# Editing a nanobody against a Streptomyces acetyltransferase

The starting design is a nanobody modelled against an N-acetyltransferase domain-containing protein from Streptomyces. All structures and binding outcomes here are computed predictions, not measurements.

Target: MTAMQTRHARPDDAAAVAGVHVRSWQVAFSGLVPQHYLDAMTPSREEPAWKTRIAAARWPALGVLVAETEAGIVGFAGFGPSEGIPAIAETGTLYAEPEVWGTGIGKQLMLATMATLERADYTQASNC

Starting nanobody: EVQLVESGGGLVQAGGSLRLSCVASGITLFFNRLAWYRQPPGNERDWVATIILGRTNYADSVKGRFTVSRDNAKNTLYLQMNSLEPEDTATYYCWDGIYRIWGQGTLVTVSS

The two are predicted to dock like this:
Amino acid sequence: MTAMQTRHARPDDAAAVAGVHVRSWQVAFSGLVPQHYLDAMTPSREEPAWKTRIAAARWPALGVLVAETEAGIVGFAGFGPSEGIPAIAETGTLYAEPEVWGTGIGKQLMLATMATLERADYTQASNC
Amino acid sequence: EVQLVESGGGLVQAGGSLRLSCVASGITLFFNRLAWYRQPPGNERDWVATIILGRTNYADSVKGRFTVSRDNAKNTLYLQMNSLEPEDTATYYCWDGIYRIWGQGTLVTVSS
Repeated sequence: MTAMQTRHARPDDAAAVAGVHVRSWQVAFSGLVPQHYLDAMTPSREEPAWKTRIAAARWPALGVLVAETEAGIVGFAGFGPSEGIPAIAETGTLYAEPEVWGTGIGKQLMLATMATLERADYTQASNC
Repeated sequence: EVQLVESGGGLVQAGGSLRLSCVASGITLFFNRLAWYRQPPGNERDWVATIILGRTNYADSVKGRFTVSRDNAKNTLYLQMNSLEPEDTATYYCWDGIYRIWGQGTLVTVSS
């Protein structure tokens, strides 16, 4: 019953997107980097930058997709032109809540990103 | 607010060195993919170097001469440029790949 849908992020999603980003990094890097760097990351600190990025979308070539369930936004993917090579898309900003890792939501979000990029004028995609 | 500010550009003779800095405010750089780009006069912006965590990559034209590094305590990205050549003349920009934001740029002029 836990349906996931993807949609375009809106600027008001910035808090949720920042939350997913911060929690994903805190779990992924726990024990691998000094703890005070992880502790300095908070969703509220990161939210203004995400709001600006989300507001700068130019669909379908540049934007942020969110993955949403009844529990709210659980993942997102950012994409846009590779800087210096505008015919190549960059897709390396894909994050999900740690609780949904391994559930297929990441794959669904990646497929939605690829489908979106197929509607743009890119010649290939890169995750660098 | 949220911004990247480059500094350290200037006029230098060929063979010389410069160290560029990019200070971030309003965001934490430590985890982000960071890069330096440059825009020579009248030309397109070219990729120079990328750093993500501890891994670095360089454009062929600068390998062995330029070094990118990061000081996490100062929230600052650096570009050390050695053995400068006139072809290195450009405005240098730092870039954050997570948020897709640019700094304002710092001009480097290498005279022969």

Numbering is sequential along each chain, not by an antibody scheme. The binder's CDR1 loop rests on an aromatic patch around target Trp25, Phe29 and Tyr37. Its CDR3 loop lies along the helix bearing target Trp50 and Arg53, and reaches toward acidic Glu83 and Glu90. Each mutant is built from and compared with the current lead, initially this design.

## Mutant 1

Binder Phe31 fills the aromatic patch, Ile98 touches target Trp50, and Arg100 forms salt bridges with target Glu83 and Glu90. Is p.Phe31Pro + p.Ile98Pro + p.Arg100Tyr predicted to bind more tightly or more loosely?

Far more loosely, with no reliable pose. Losing a ring and a charge while adding two backbone-constraining prolines may disrupt both loops.

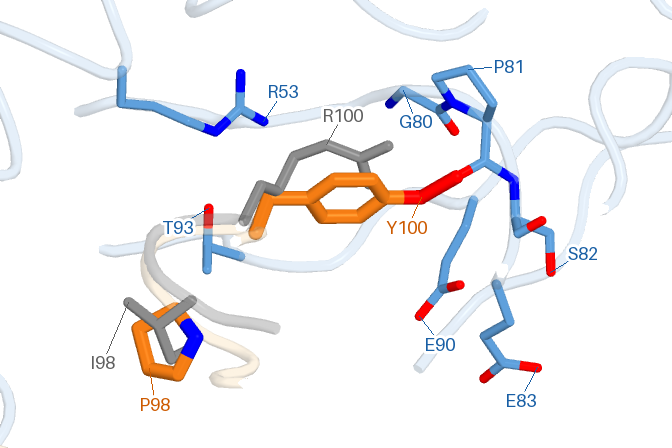
p.Arg100Tyr and p.Ile98Pro near target Arg53, Glu83 and Glu90, with old side chains gray, new ones orange and target residues blue. Only one of the repeated predictions is pictured each time, with dashes for its possible hydrogen bonds; a bond that most other predictions lack is treated as absent in the text.

## Mutant 2

Binder Gly26 grazes target Arg45, while Arg33 and Arg100 both pair with target Glu90. Would p.Gly26Gln + p.Arg33Val + p.Arg100Asn hurt the predicted grip?

Yes, severely, and no convincing complex emerges. The target's acidic patch probably suffers from losing both positive partners.

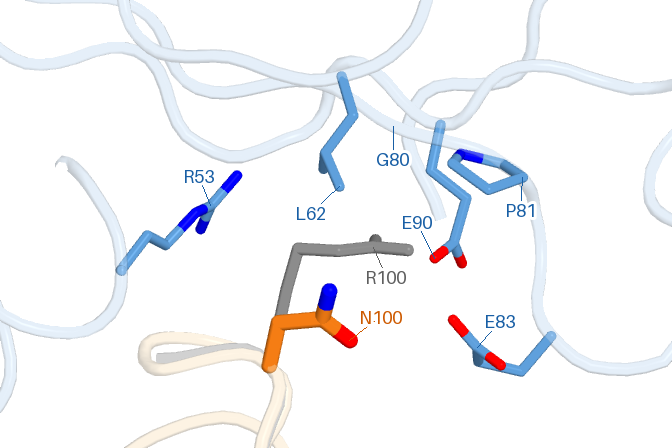
p.Arg100Asn overlaid on the earlier pose, near target Arg53, Glu83 and Glu90.

## Mutant 3

Besides those contacts of binder Gly26 and Arg33, Tyr99 hydrogen-bonds to target Glu46 and covers Ala49 and Trp50. After p.Gly26Asp + p.Arg33Ser + p.Tyr99Asn, is the binder expected to attach better?

No, much less well, and its placement is uncertain. Serine cannot supply the salt bridge, and asparagine likely covers too little helix.

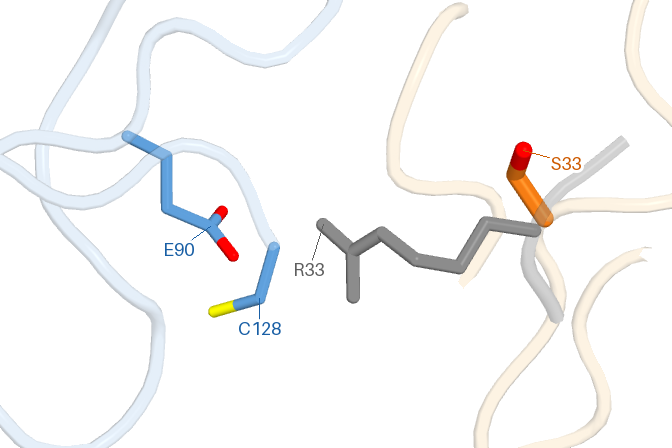
p.Arg33Ser overlaid on the earlier pose, near target Glu90 and Cys128.

## Mutant 4

Binder Gly26 and Thr28 only skim target Arg45, while Phe31 sits among target Trp25, Phe29 and Tyr37. Say we introduce p.Gly26Tyr + p.Thr28Pro + p.Phe31Tyr: gain, loss or no real change in predicted binding?

A large gain, making this the current lead. In a shifted pose, Tyr26 lies against target Arg45, Pro28 against Trp25, and Tyr31 against Phe29 and Val33. Binder Val2 gains a backbone hydrogen bond to target Arg45, though binder Arg33 loses its salt bridge. Rings plausibly suit these broad side chains, but no single edit can claim the credit.

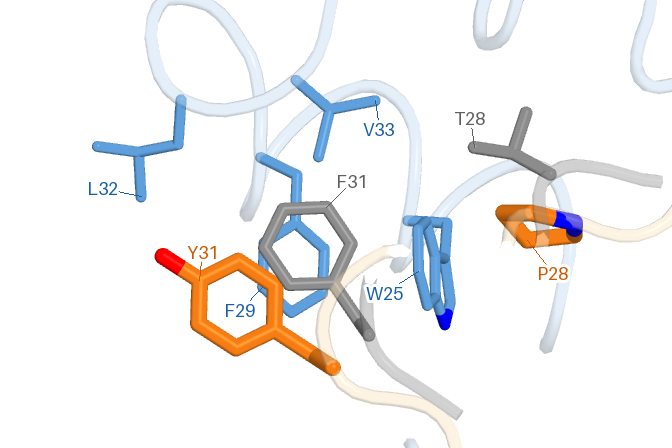
p.Phe31Tyr and p.Thr28Pro near target Trp25, Phe29 and Val33, with the old binder overlaid on the new pose.

## Mutant 5

Binder Pro28 touches target Trp25, Trp95 touches target Glu83, and Arg100 pairs with target Glu90. Can p.Pro28Trp + p.Trp95Arg + p.Arg100Gln be regarded as beneficial in the model?

No, it is strongly detrimental. Arg95 pairs with target Glu90 and Gln100 hydrogen-bonds to target Arg53, but the pose moves. Trp28 finds no stable partner, and binder Val2 and Tyr26 leave target Arg45. The new polar contacts apparently cannot compensate.

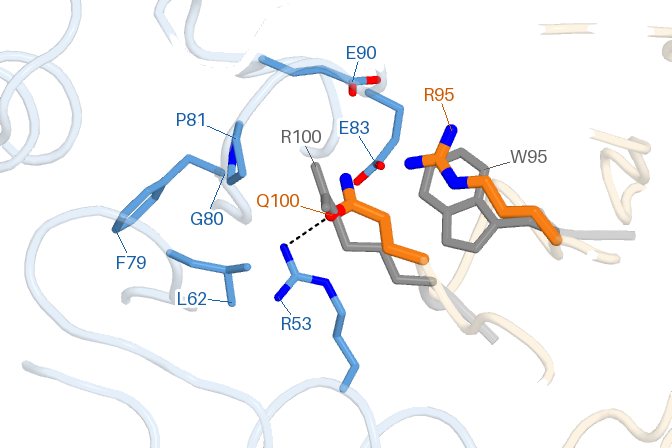
p.Arg100Gln and p.Trp95Arg near target Arg53, Glu83 and Glu90.

## Mutant 6

Binder Asn32 has no lasting contact, and Ile52 touches target Cys128. Arg100 pairs with target Glu90 but also lies beside target Arg53, a like charge. How is predicted binding affected by p.Asn32Asp + p.Ile52Leu + p.Arg100Phe?

Positively, and this becomes the current lead. Phe100 rests on target Arg53 and Leu62, Leu52 keeps the Cys128 contact, and Asp32 brushes Trp25. Binder Arg33 regains target Glu90. A neutral ring may preserve packing while relieving repulsion, though it is not tested alone.

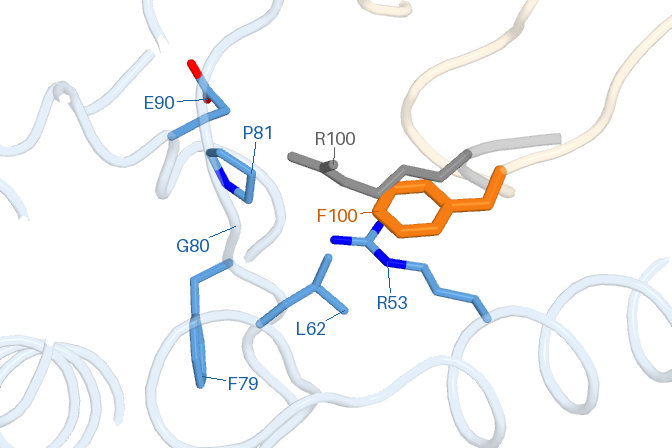
p.Arg100Phe near target Arg53, Leu62 and Glu90.

## Mutant 7

Binder Tyr26 leans on target Arg45, Pro28 on Trp25 and Met41, and Gly97 grazes Arg53. Is p.Tyr26Met + p.Pro28Val + p.Gly97Arg a tighter or looser binder in the model?

Much looser, without a dependable pose. Two packing rings disappear, and arginine may not fit glycine's space.

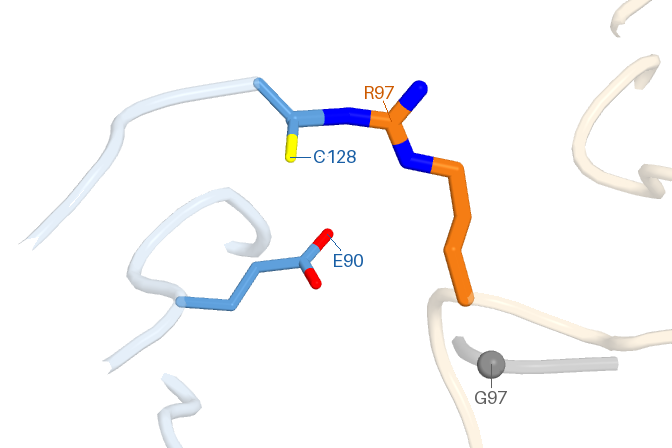
p.Gly97Arg near target Glu90 and Cys128.

## Mutant 8

Binder Tyr26 covers target Arg45, while Ile98 nestles against target His21 and Trp50, its backbone bonding to Arg53. Would p.Tyr26Ile + p.Ile98Asn weaken predicted binding?

Yes, greatly. Ile26 still reaches target Arg45, but binder Val2 loses its hold there, and Asn98 merely skims its neighbours. A polar amide is probably a poor substitute for hydrocarbon against those rings.

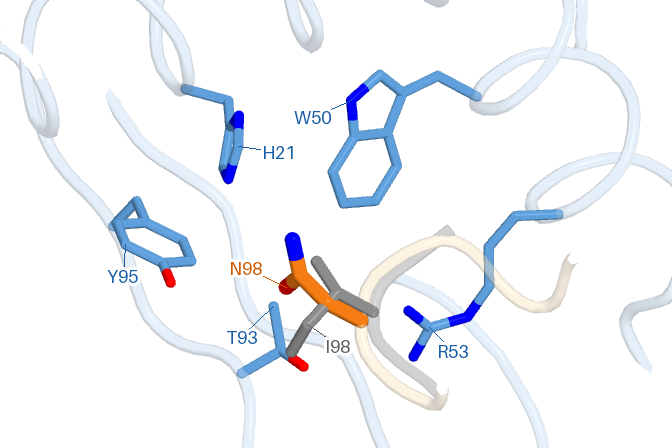
p.Ile98Asn near target His21, Trp50 and Arg53.

## Mutant 9

Binder Phe30 spans target Val33, Pro34 and Tyr37, Asp32 brushes Trp25, and Ile101 touches Ala49. Does the modelled binder attach better after p.Phe30Ile + p.Asp32Ala + p.Ile101Phe?

No, far less well, and no trustworthy pose is found. Isoleucine may cover too little at position 30, or phenylalanine may crowd the target's helix.

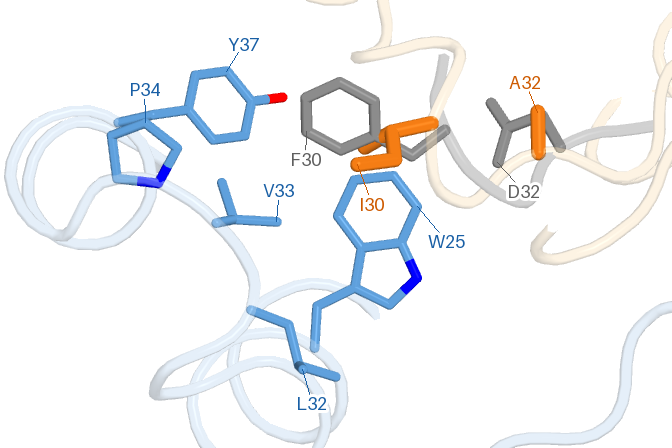
p.Phe30Ile and p.Asp32Ala near target Trp25, Val33, Pro34 and Tyr37.

## Mutant 10

Binder Arg33 bridges target Glu83 and Glu90, and Leu52 touches Cys128. Say we make p.Arg33Met + p.Leu52Tyr: does predicted binding gain, lose or hold?

It loses heavily, leaving the pose unresolved. Methionine offers length without charge, which likely leaves the glutamates unpaired; tyrosine's bulk could also contribute.

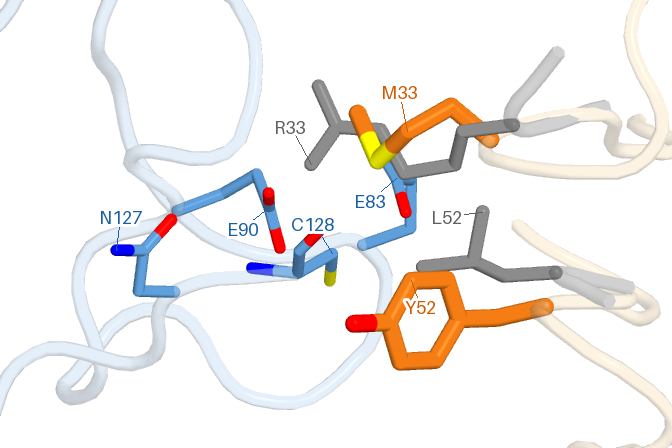
p.Arg33Met and p.Leu52Tyr overlaid on the earlier pose, near target Glu83, Glu90 and Cys128.

## Mutant 11

Binder Pro28 and Tyr31 share target Trp25, Tyr31 also reaches Phe29 and Val33, and Ile98 meets His21 and Trp50. Is p.Pro28Leu + p.Tyr31Thr + p.Ile98Thr expected to benefit engagement?

No, it is very harmful. The binder shifts, Leu28 makes no steady contact, and Thr31 and Thr98 retain only target Trp25 and Trp50, respectively. Threonine seems too small for either surface.

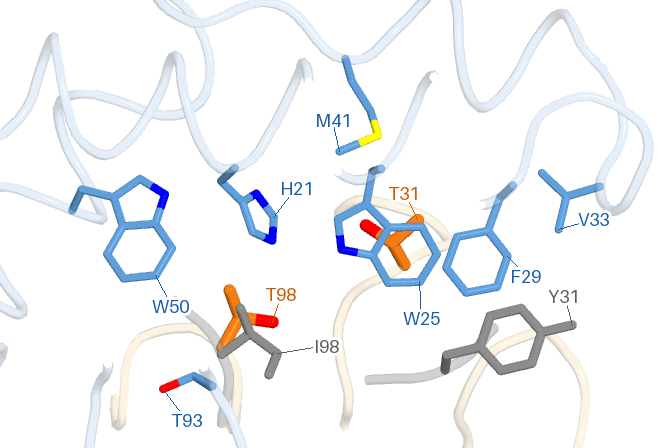
p.Ile98Thr and p.Tyr31Thr near target His21, Trp25, Phe29 and Trp50.

## Mutant 12

Binder Tyr26, Phe30 and Ile98 rest on target Arg45, Tyr37 and Trp50, respectively. How does p.Tyr26Gly + p.Phe30Asn + p.Ile98Gln affect modelled binding?

Very negatively, with no credible docking. Stripping nonpolar surface from three places probably removes too much packing.

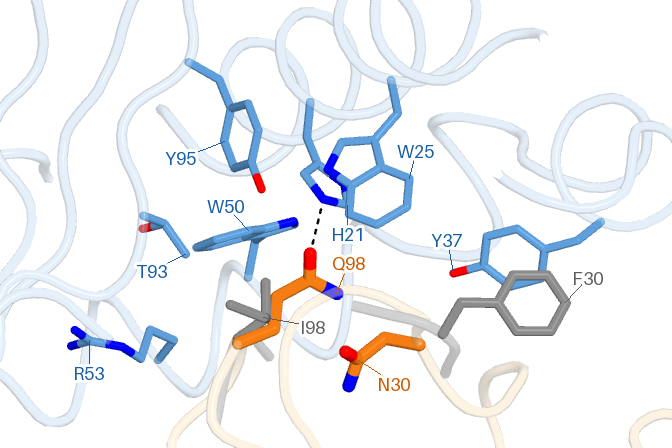
p.Ile98Gln and p.Phe30Asn near target His21, Tyr37 and Trp50.

## Mutant 13

Binder Pro28 touches target Trp25 and Met41, while Tyr99 covers target His21, Ala49 and Trp50 and hydrogen-bonds to Glu46. Is p.Pro28Leu + p.Tyr99Leu predicted to be tighter or looser?

Far looser, and no clear pose forms. Hydrophobicity alone seems insufficient, since leucine has neither proline's rigidity nor tyrosine's ring and hydroxyl.

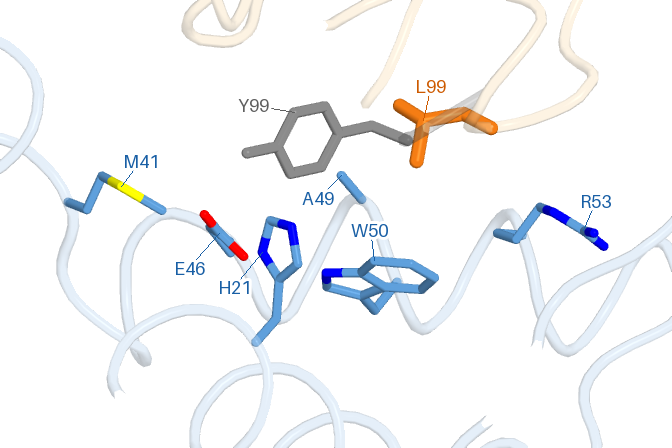
p.Tyr99Leu near target His21, Glu46, Ala49 and Trp50.

## Mutant 14

Binder Tyr31 sits on the aromatic patch, Arg33 pairs with both target glutamates, and Tyr99 bonds to target Glu46. Would p.Tyr31Ile + p.Arg33Tyr + p.Tyr99Arg hurt the computed grip?

Yes, badly, and the binder cannot be placed reliably. Arg99 could in principle pair with target Glu46, but two aromatic contacts and the existing salt bridges are likely too much to lose.

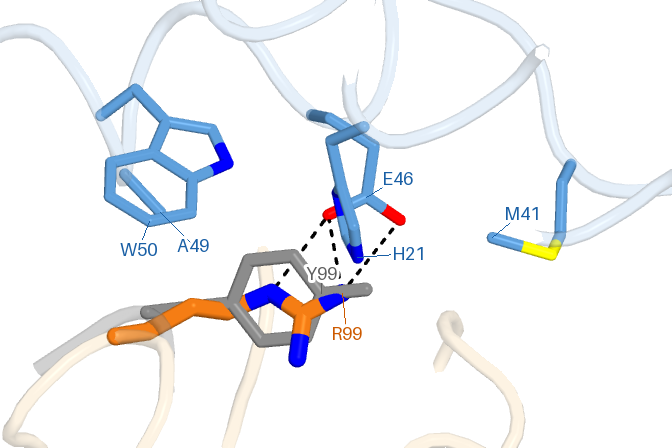
p.Tyr99Arg near target His21, Glu46 and Trp50.

## Mutant 15

Binder Arg33 engages target Glu83 and Glu90, while Gly97 lightly touches Arg53 and Thr93. Is attachment predicted to improve after p.Arg33Tyr + p.Gly97Arg?

No, it worsens sharply, with no settled pose. Net charge is unchanged, suggesting that the charge's location or the available room matters.

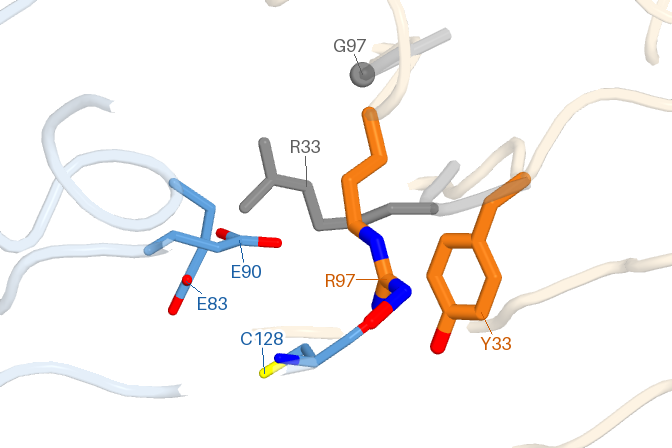
p.Gly97Arg and p.Arg33Tyr near target Glu83, Glu90 and Cys128.

## Mutant 16

Binder Thr50 just reaches target Glu83, and Gly54 has no regular partner. Suppose we introduce p.Thr50Arg + p.Gly54Asp: gain, loss or no change in expected binding?

A gain, and this becomes the current lead. Arg50 forms salt bridges with target Glu83 and Glu90, while binder Arg33 gives up its Glu90 bridge and sits near target Arg53. Asp54 makes no steady contact, so the added positive charge is the likelier cause, though it is not isolated.

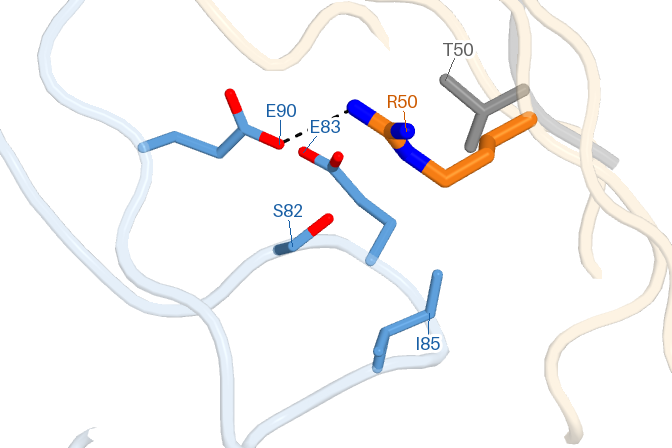
p.Thr50Arg near target Glu83, Ile85 and Glu90.

## Mutant 17

Binder Tyr26 lies on target Arg45, and Pro28 on Trp25 and Met41. Can p.Tyr26Asp + p.Pro28Arg be considered beneficial for predicted engagement?

No, it is highly detrimental. The pose shifts, and Asp26 finds no lasting partner despite a charge opposite to that of target Arg45. Arg28 meets target Tyr37 and Arg45, probably repelling the latter, and binder Val2 loses its backbone bond. This region seems to prefer packing to added charge.

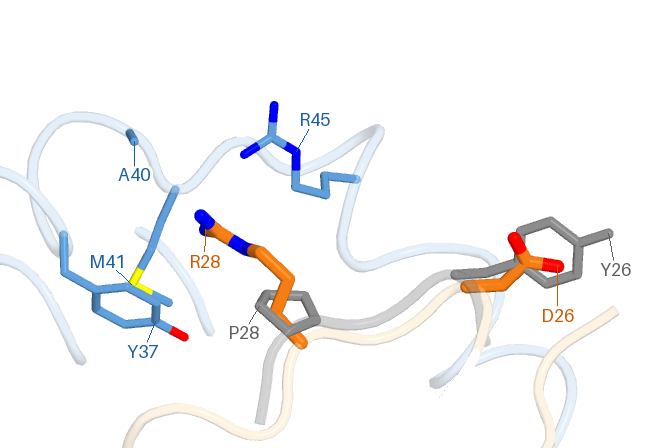
p.Pro28Arg and p.Tyr26Asp near target Tyr37, Met41 and Arg45, with the old binder overlaid on the new pose.

## Mutant 18

Binder Pro28 fits against target Trp25 and Met41, Arg50 bridges Glu83 and Glu90, and Gly97 grazes Arg53 and Glu83. How does p.Pro28Tyr + p.Arg50Lys + p.Gly97Tyr affect predicted binding?

Very negatively, with no well-defined complex. The tyrosines may crowd tight spaces, and lysine may bridge two acids less well than arginine.

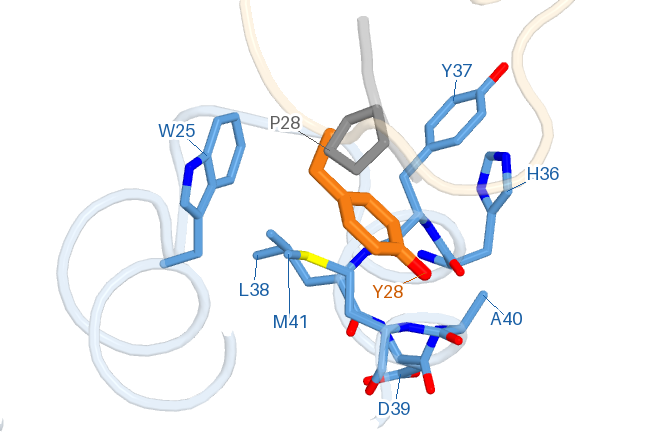
p.Pro28Tyr overlaid on the earlier pose, near target Trp25, Tyr37 and Met41.

## What this target wants

The best design is mutant 16, which also carries the edits of mutants 4 and 6. Its modelled interface is confident, and it is predicted to bind far better than the start.

Final nanobody: EVQLVESGGGLVQAGGSLRLSCVASYIPLFYDRLAWYRQPPGNERDWVARILLDRTNYADSVKGRFTVSRDNAKNTLYLQMNSLEPEDTATYYCWDGIYFIWGQGTLVTVSS

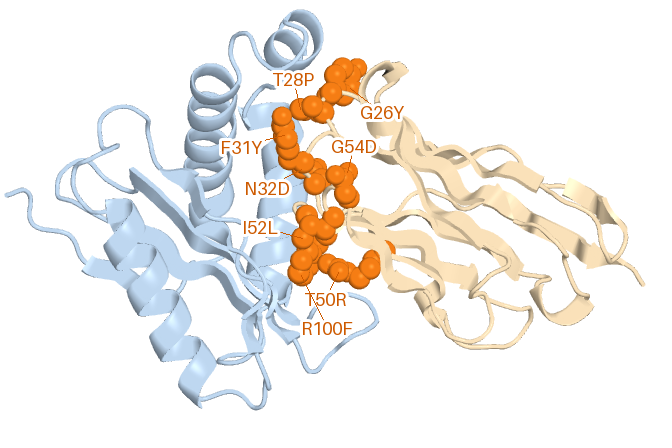
The final complex, with the target pale blue, the binder pale orange and side chains changed from the start as orange spheres.

Because edits always come in groups, individual preferences are inferences. In CDR1, the predictions favor rings: binder Tyr26 on target Arg45, compact Pro28 on Trp25 and Met41, Phe30 on Val33, Pro34 and Tyr37, and Tyr31 on Trp25 and Phe29. Binder Val2 adds a backbone bond to target Arg45.

In CDR3, they favor nonpolar Ile98 on target Trp50, Tyr99 for both packing and a hydrogen bond to target Glu46, and neutral Phe100 against target Arg53 and Leu62. The target's Glu83 and Glu90 appear best served by arginines at binder positions 33 and 50.

The predictions argue against removing the charge at binder position 33, replacing Pro28, enlarging Gly97, or trading the packing residues at 26, 30, 31, 98 and 99 for smaller or more polar ones.